A tyrosine on a loop between helices marks the site considered here on UPF0297 protein STH1998, from Symbiobacterium thermophilum. Its ring offers a surface for packing and its hydroxyl a partner for hydrogen bonds, while acidic and basic side chains lie around it. The binder is an antibody Fv, numbered sequentially along each chain. All structures and binding effects described here are computed, and none is measured.

Target sequence: MPGTSDKTVYWRNKPEDRNPGEVLQKVYAALKEKGYSPIDQIVGYLLSGDPTYITSHMGARNLIRRIERDELLEELVRSYLEKLEE

Starting design: VH: EVQLVQSGAEVKKPGSSVKVSCKASGGDVDMLDASWVRQAPGQGLEWMGVIFTLNGLTNYAQKFQGRVTITADESTSTAYMELSSLRSEDTAVYYCARRNTDDDGEYGYYWGQGTLVTVSS VL: NFMLTQPHSVSESPGKTVTISCTRSSGSITENYLQWYQQRPGSAPTTVIYEGEERPSGVPDRFSGSIDSSSNSASLTISGLKTEDEADYYCQSAEGPRLLVVFGGGTKLTVL

The two are predicted to dock like this:
Amino acid sequence: MPGTSDKTVYWRNKPEDRNPGEVLQKVYAALKEKGYSPIDQIVGYLLSGDPTYITSHMGARNLIRRIERDELLEELVRSYLEKLEE
Amino acid sequence: EVQLVQSGAEVKKPGSSVKVSCKASGGDVDMLDASWVRQAPGQGLEWMGVIFTLNGLTNYAQKFQGRVTITADESTSTAYMELSSLRSEDTAVYYCARRNTDDDGEYGYYWGQGTLVTVSS
Amino acid sequence: NFMLTQPHSVSESPGKTVTISCTRSSGSITENYLQWYQQRPGSAPTTVIYEGEERPSGVPDRFSGSIDSSSNSASLTISGLKTEDEADYYCQSAEGPRLLVVFGGGTKLTVL
């Protein structure tokens, strides 16, 4: 989620399966259900660009492929930086 | 589906190098990682390393660090493995394996046919 | 790093069921993917199970995989054994985000 700007509305105009935050939530749920390490799998995907790091369970692999890795990285960085400002 | 075709068998002398190729065909194009695995006669599978073709990042097994170089040429859908300073214990069948995520998220390696490298004097 | 331990060999009669184990020495077996490969003599390996329990297209449903977190192991089960199932079987997993791959030592299945 972006900070307190109007840009939150911009992200909401994307389909849920192309919104980085929504995709991350679904991917995390799939990884947790399989018992996989979510950090290892997501970091592995970000480093390699190889979507097979992400389980096919619950369609998570197909979901992660619908967003660019830089969009995912930006969402993660934004989310972490917003925590620092709290 | 994707087929992996490797270069032909080679006979090498100790101290030399070998470079094995692995060409992907029949599928597209978004080539994923390429791993190399070898198998000495009568032995199990031994992982050597991987290249992630999107960014060229490599990771090698500690045993082969310094002797192996894995590269890829995206324009020809071909990965390469070069092993230097060959010794008789490097005699093995060398396999390439690449991951493919098409077709309903099916996860699995496609394996090349293997390349026999024989190191003898 | 960890090891994956498999029995060296198993044998069983046609029509029967065999189970091949794969035990991880440290860290959780569920931490990363677990695959099973079949390698017939003179041939390259082929994937028979991925992600612990899934079958690729074309693999008969008499092949099944399972994960037992309590024993930190995976199992490959082959029912209705056929003579063509005689092969070496390898489990495979990985560690960490940089994909440090580990193979089991392999199990020779003899169908008698």

That tyrosine is target Tyr53. The light chain meets it along with target residues from Lys34 to Val43, while the heavy chain lies along target Leu47 to Thr52 and reaches Arg61 and Arg65. Each variant is made from, and compared with, the best design so far, called the reference.

Heavy Phe52 to Asn, light Glu51 to Asn and light Arg98 to Ala together produce looser predicted binding than the starting design. In the reference, heavy Phe52 in CDR-H2 rests against target Ser48, and light Arg98 in CDR-L3 only grazes the surface. Light Glu51 in CDR-L2 hydrogen bonds to target Tyr36, Thr55 and Ser56 and pairs with Arg61. The variant has no reliably modelled pose, and the loss cannot be assigned to one substitution.

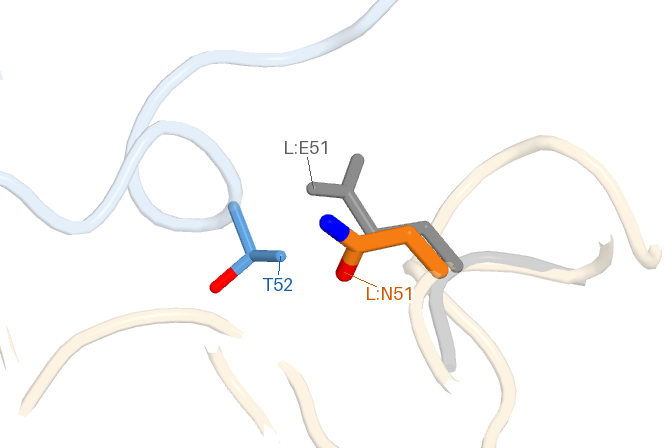
Light Glu51 to Asn near target Thr52, with the old binder laid onto the new pose, the old side chain gray, the new one orange and the target residue blue. The close-ups each come from a single predicted structure, whose polar contacts are dashed; the discussion ignores those that don't recur across predictions.

With light Glu53 to Ala, the binder is predicted to bind about as strongly as the reference. This CDR-L2 position gives up its salt bridge to target Lys34, and alanine finds no lasting partner. The ion pair may be worth little, as is common when water competes for both charges. The reference keeps its glutamate.

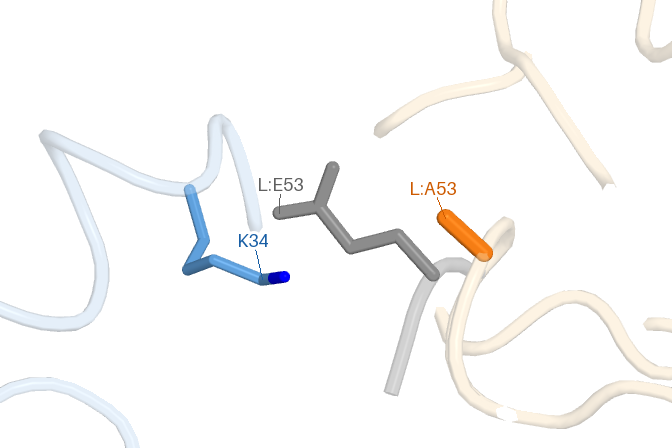
Light Glu53 to Ala, with target Lys34.

Light Tyr33 to Phe is expected to render the binder more potent at binding the target. The tyrosine, in CDR-L1, lies against target Tyr36, Gln41, Thr52 and Tyr53 and hydrogen bonds to the backbone of Tyr53 and Ile54. Phenylalanine forfeits those bonds but keeps most of the packing, exchanging target Thr52 for Thr55. A plausible inference is that the hydroxyl costs more to strip of water than its bonds repay. This variant becomes the reference.

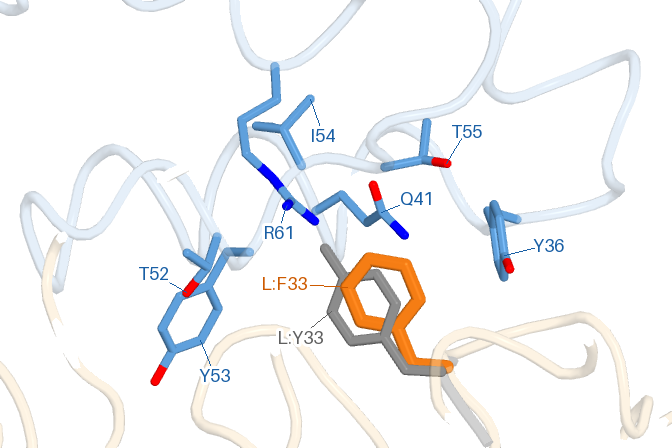
Light Tyr33 to Phe among target Tyr36, Gln41, Thr52, Tyr53, Ile54 and Thr55.

The predicted outcome for heavy Leu54 to Asp, heavy Asp103 to Ile and light Gly96 to Asn is a large loss. Beforehand, heavy Leu54 covers target Gly49, heavy Asp103 in CDR-H3 pairs with target Arg65, and the backbone of light Gly96 in CDR-L3 bonds to target Asp40. Adding charge at a packing contact and removing it from an ion pair could both hurt, but no dependable pose emerges to distinguish the causes.

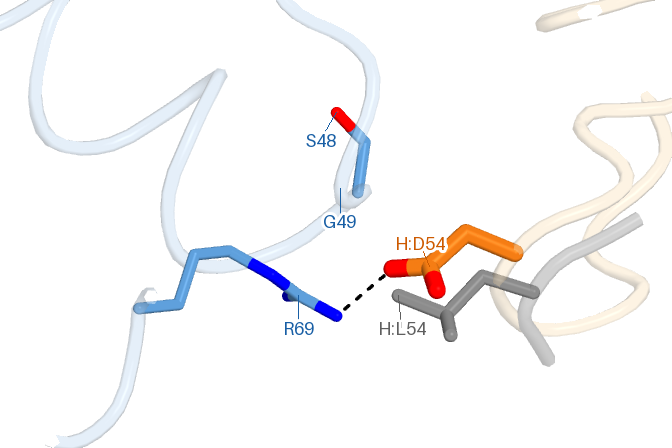
Heavy Leu54 to Asp near target Ser48, Gly49 and Arg69, with the old binder laid onto the new pose.

For heavy Leu54 to Trp, heavy Arg99 to Glu and heavy Tyr107 to Trp, the computed result is much weaker binding. In the reference CDR-H3, Arg99 forms a salt bridge with target Asp50, and both Arg99 and Tyr107 touch target Thr52. Glutamate could be repelled by that aspartate, and the bulky tryptophans could crowd target Gly49 and Thr52. These remain conjectures, because the variant cannot be placed with confidence.

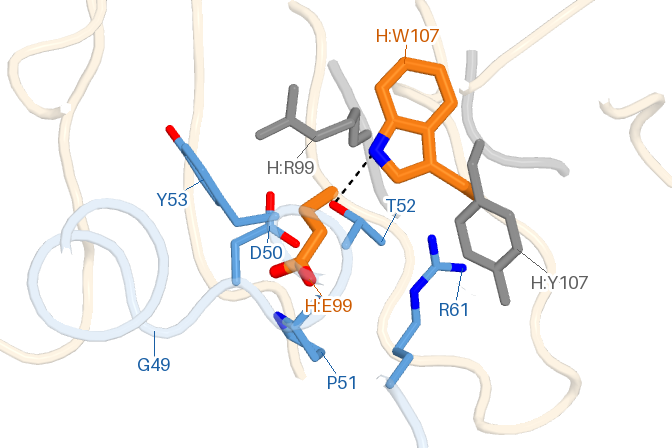
Heavy Arg99 to Glu and Tyr107 to Trp, with target Gly49 through Tyr53 and Arg61.

Light Glu51 to Ser, compared with the reference, produces far looser predicted binding. The glutamate hydrogen bonds to the side chain and backbone of target Ser56 and pairs with target Arg61. Serine is neutral and probably too short to span these partners, and no convincing complex results. Here a single substitution is enough to cause the loss.

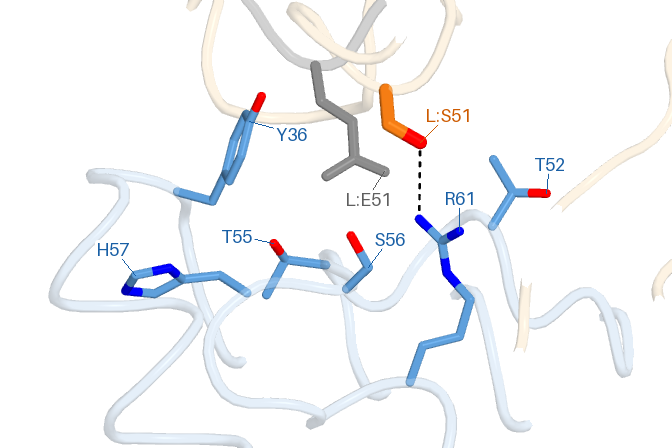
Light Glu51 to Ser, with target Tyr36, Thr55, Ser56 and Arg61.

With light Glu51 to Gln, the binder is predicted to bind much more weakly than the reference. Glutamine has the reach of glutamate, yet the pose is again uncertain. Length alone is therefore insufficient, and the site around target Ser56 and Arg61 appears to need the carboxylate, for its charge, its ability to accept hydrogen bonds, or both.

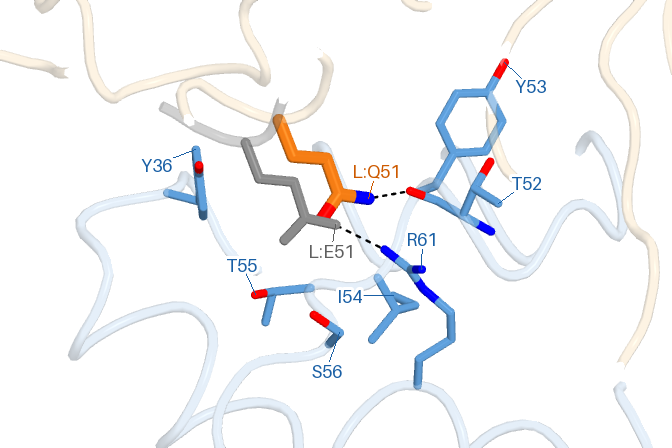
Light Glu51 to Gln, with target Tyr36, Thr52 through Ser56, and Arg61.

Heavy Asn100 to Thr is expected to leave the binder about equally potent. Either side chain at this CDR-H3 position merely brushes target Thr52. Nearby, heavy Thr101 gains packing against that residue while heavy Arg99 loses its hydrogen bond to it. Exchanging small polar residues at so marginal a contact seems to matter little, and the reference stands.

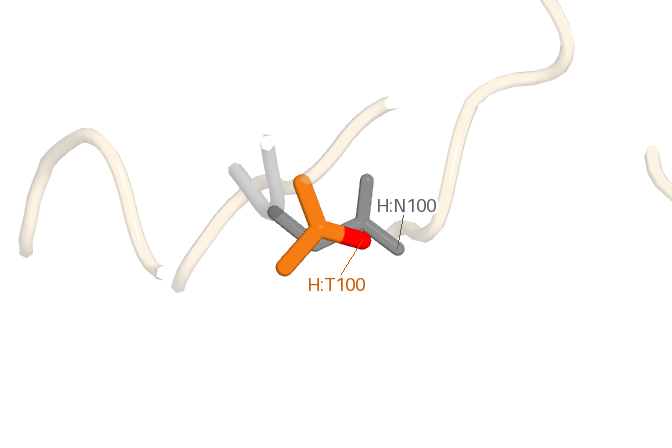
Heavy Asn100 to Thr, with no target residue close enough to be drawn.

The predicted outcome for heavy Tyr107 to Glu is a wash. The ring's contact with target Thr52 disappears, and glutamate makes no persistent contact in its place, although heavy Asn55 and Leu57 settle against target Ser48 and Leu47, respectively. The ring may be dispensable, or these adjustments may offset its removal. The substitution is not carried forward.

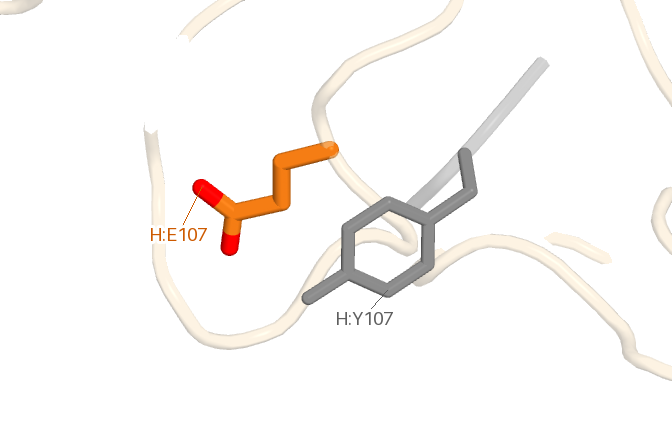
Heavy Tyr107 to Glu, with the old binder laid onto the new pose and no target residue close enough to be drawn.

Computation for heavy Asp104 to Asn, light Glu51 to Val and light Arg98 to Val gives much weaker binding. In the reference, heavy Asp104 only skims target Asn62 and Arg65, as light Arg98 does target Leu47. Valine at light position 51 cannot reproduce the polar contacts with target Ser56 and Arg61. The earlier single substitutions make this the likeliest cause, though the variant neither isolates it nor yields a trustworthy pose.

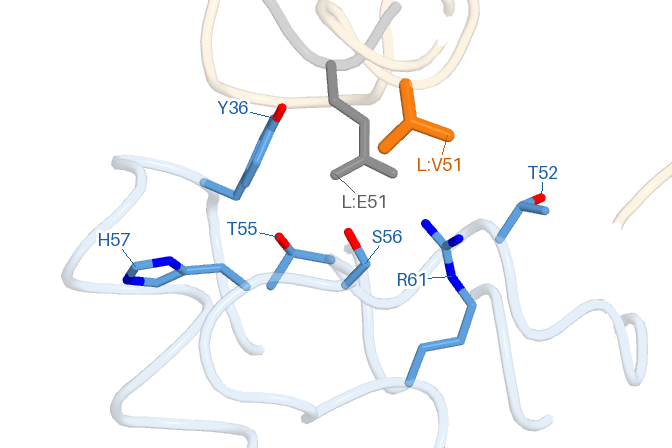
Light Glu51 to Val, with target Tyr36, Thr55, Ser56 and Arg61.

Heavy Asp103 to Gln produces predicted binding roughly equivalent to that of the reference, which is retained. The salt bridge to target Arg65 gives way to a hydrogen bond from the binder's backbone to the same arginine. In contrast to light Glu51, this acid can be replaced by an amide, perhaps because its loop has another way to hold the partner.

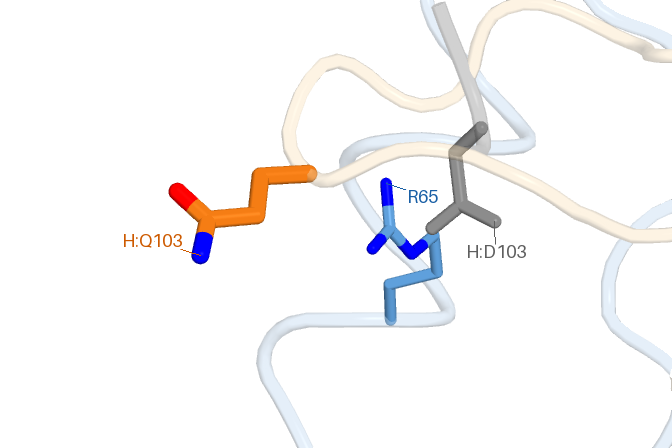
Heavy Asp103 to Gln near target Arg65, with the old binder laid onto the new pose.

With light Thr30 to Gly, light Gly96 to Phe and light Pro97 to Ala, the binder is predicted to bind far more strongly than the reference. In CDR-L1, position 30 surrenders its hydrogen bonds to the backbone of target Gly35 and Tyr36. In CDR-L3, Phe96 keeps the backbone bond to target Asp40 and lays its ring against target Asp40, Gln41 and Tyr53. Light Ala97 preserves the packing on target Asp40 and Val43 and adds backbone hydrogen bonding to Asp40.

The ring plausibly fills space that glycine leaves empty, and alanine has the backbone NH that proline lacks. No substitution can be credited alone, and all three pass into the new reference.

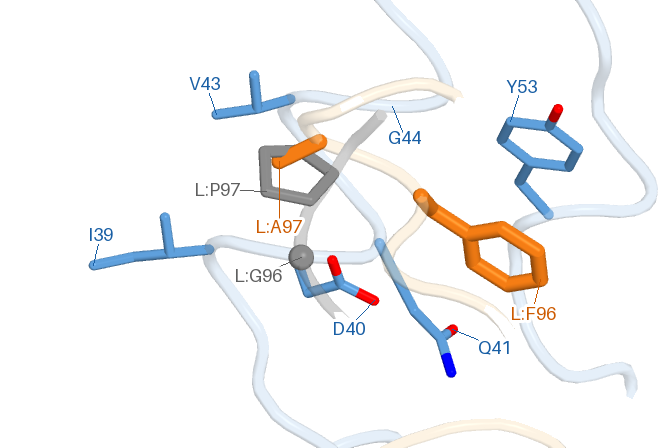
Light Pro97 to Ala and Gly96 to Phe, with target Asp40, Gln41, Val43 and Tyr53.

Heavy Arg99 to Leu is expected to make the binder more potent than the reference. The salt bridge to target Asp50 and hydrogen bond to target Thr52 are replaced by packing against target Tyr53. Heavy Asp33 also gains a hydrogen bond to that tyrosine, and heavy Asp103 a salt bridge to target Arg61. A compact nonpolar side chain may suit the ring better than a charged one that is costly to bury. Leucine is carried forward.

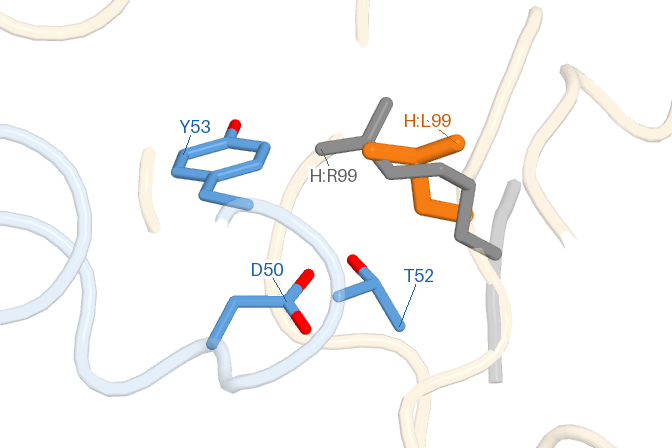
Heavy Arg99 to Leu, with target Asp50, Thr52 and Tyr53.

For heavy Leu54 to Ala, the predicted outcome is neither a clear gain nor a clear loss. In the current reference this CDR-H2 leucine makes only glancing contact with target Ser48, Gly49 and Arg69, and alanine holds none of them steadily. The larger side chain appears to contribute little, and the reference is unchanged.

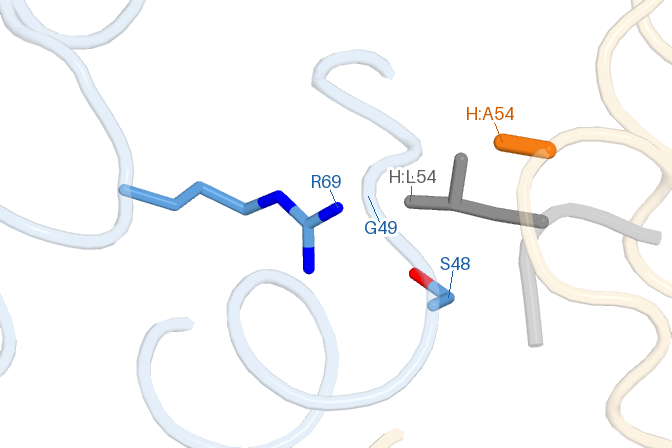
Heavy Leu54 to Ala, with target Ser48, Gly49 and Arg69.

The computed effect of light Glu31 to Ile is much weaker binding. This CDR-L1 residue holds target Ser37 through a hydrogen bond between backbones, which isoleucine could in principle also make, so the contacts do not explain the loss. A side chain branched close to the backbone might distort the loop, but there is no reliable pose in which to check.

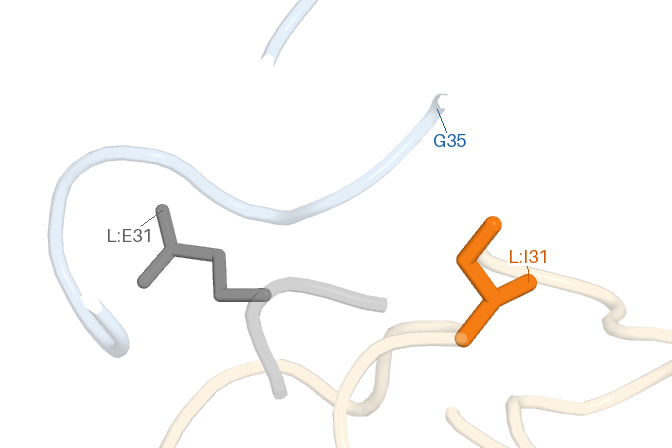
Light Glu31 to Ile near target Gly35, with the old binder laid onto the new pose.

Heavy Phe52 to Val, heavy Leu99 to Arg and light Glu95 to Ile produce looser predicted binding than the reference. Heavy Phe52 spans target Leu47, Ser48 and Tyr53, whereas valine reaches only Ser48. Heavy Arg99 regains its bonds to target Asp50 and Thr52 while still touching Tyr53, and light position 95 stays at the fringe of target Asp40. The loss agrees with the earlier preference for leucine, although the missing phenyl ring may also contribute.

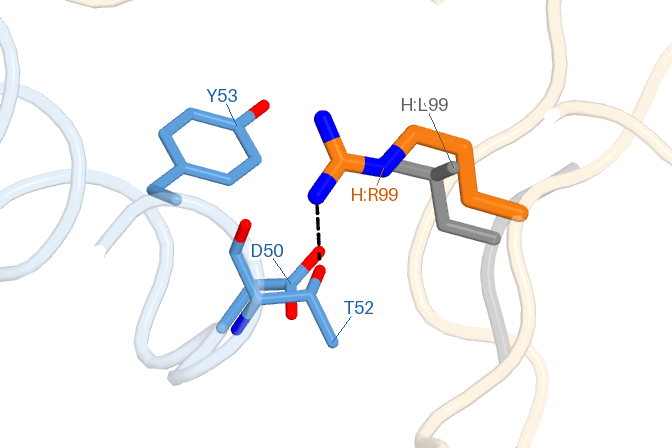
Heavy Leu99 to Arg, with target Asp50, Thr52 and Tyr53.

With light Phe33 to Gln, the binder is predicted to bind more weakly than the reference. Phenylalanine sits against target Tyr36, Gln41 and Thr55, of which glutamine retains only Tyr36. Heavy Asp33 and Leu99 also lose hold of target Tyr53, and new polar contacts from CDR-H3 apparently do not compensate. Since phenylalanine also outperforms tyrosine, this position seems to favor a wholly nonpolar ring.

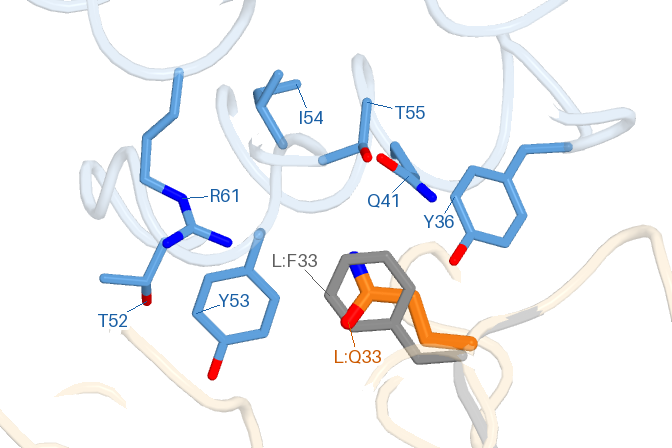
Light Phe33 to Gln, with target Tyr36, Gln41, Tyr53 and Thr55.

The best design overall carries heavy Arg99 to Leu with light Thr30 to Gly, Tyr33 to Phe, Gly96 to Phe and Pro97 to Ala. It is predicted to bind far better than the starting design, and its interface is modelled with confidence.

Final design: VH: EVQLVQSGAEVKKPGSSVKVSCKASGGDVDMLDASWVRQAPGQGLEWMGVIFTLNGLTNYAQKFQGRVTITADESTSTAYMELSSLRSEDTAVYYCARLNTDDDGEYGYYWGQGTLVTVSS VL: NFMLTQPHSVSESPGKTVTISCTRSSGSIGENFLQWYQQRPGSAPTTVIYEGEERPSGVPDRFSGSIDSSSNSASLTISGLKTEDEADYYCQSAEFARLLVVFGGGTKLTVL

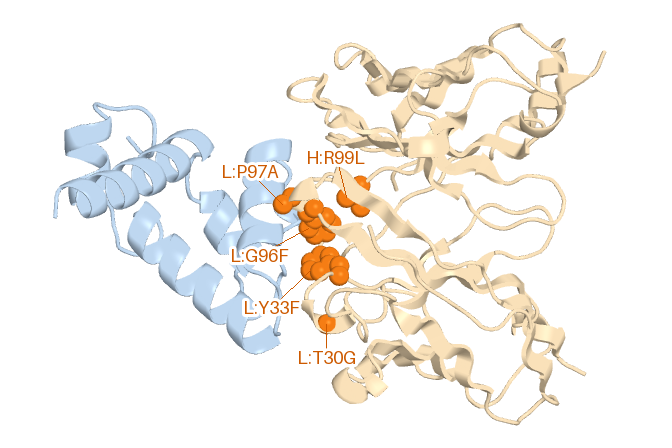
The whole final complex, with the target pale blue, the binder pale orange and the side chains that differ from the start as orange spheres.

For this target, the predictions favor nonpolar packing around Tyr53 and its neighbors. Leucine is preferred to arginine at heavy position 99, and phenylalanine to tyrosine or glutamine at light position 33, beside target Tyr36 and Gln41. Light Phe96 and Ala97, favored as a group with light Gly30, combine packing with backbone bonds to target Asp40. The ring of heavy Phe52 also seems worth keeping, though the evidence comes only from combined substitutions.

The clearest polar preference is for glutamate at light position 51, which in the final model bonds to target Tyr36 and Thr55. Light position 53 and heavy positions 54, 100, 103 and 107 tolerate the single substitutions tried, with no clear gain. The predictions argue against removing the carboxylate of light Glu51, placing isoleucine at light position 31, or trading the nonpolar residues at light 33 and heavy 99 for polar ones merely to add hydrogen bonds or salt bridges.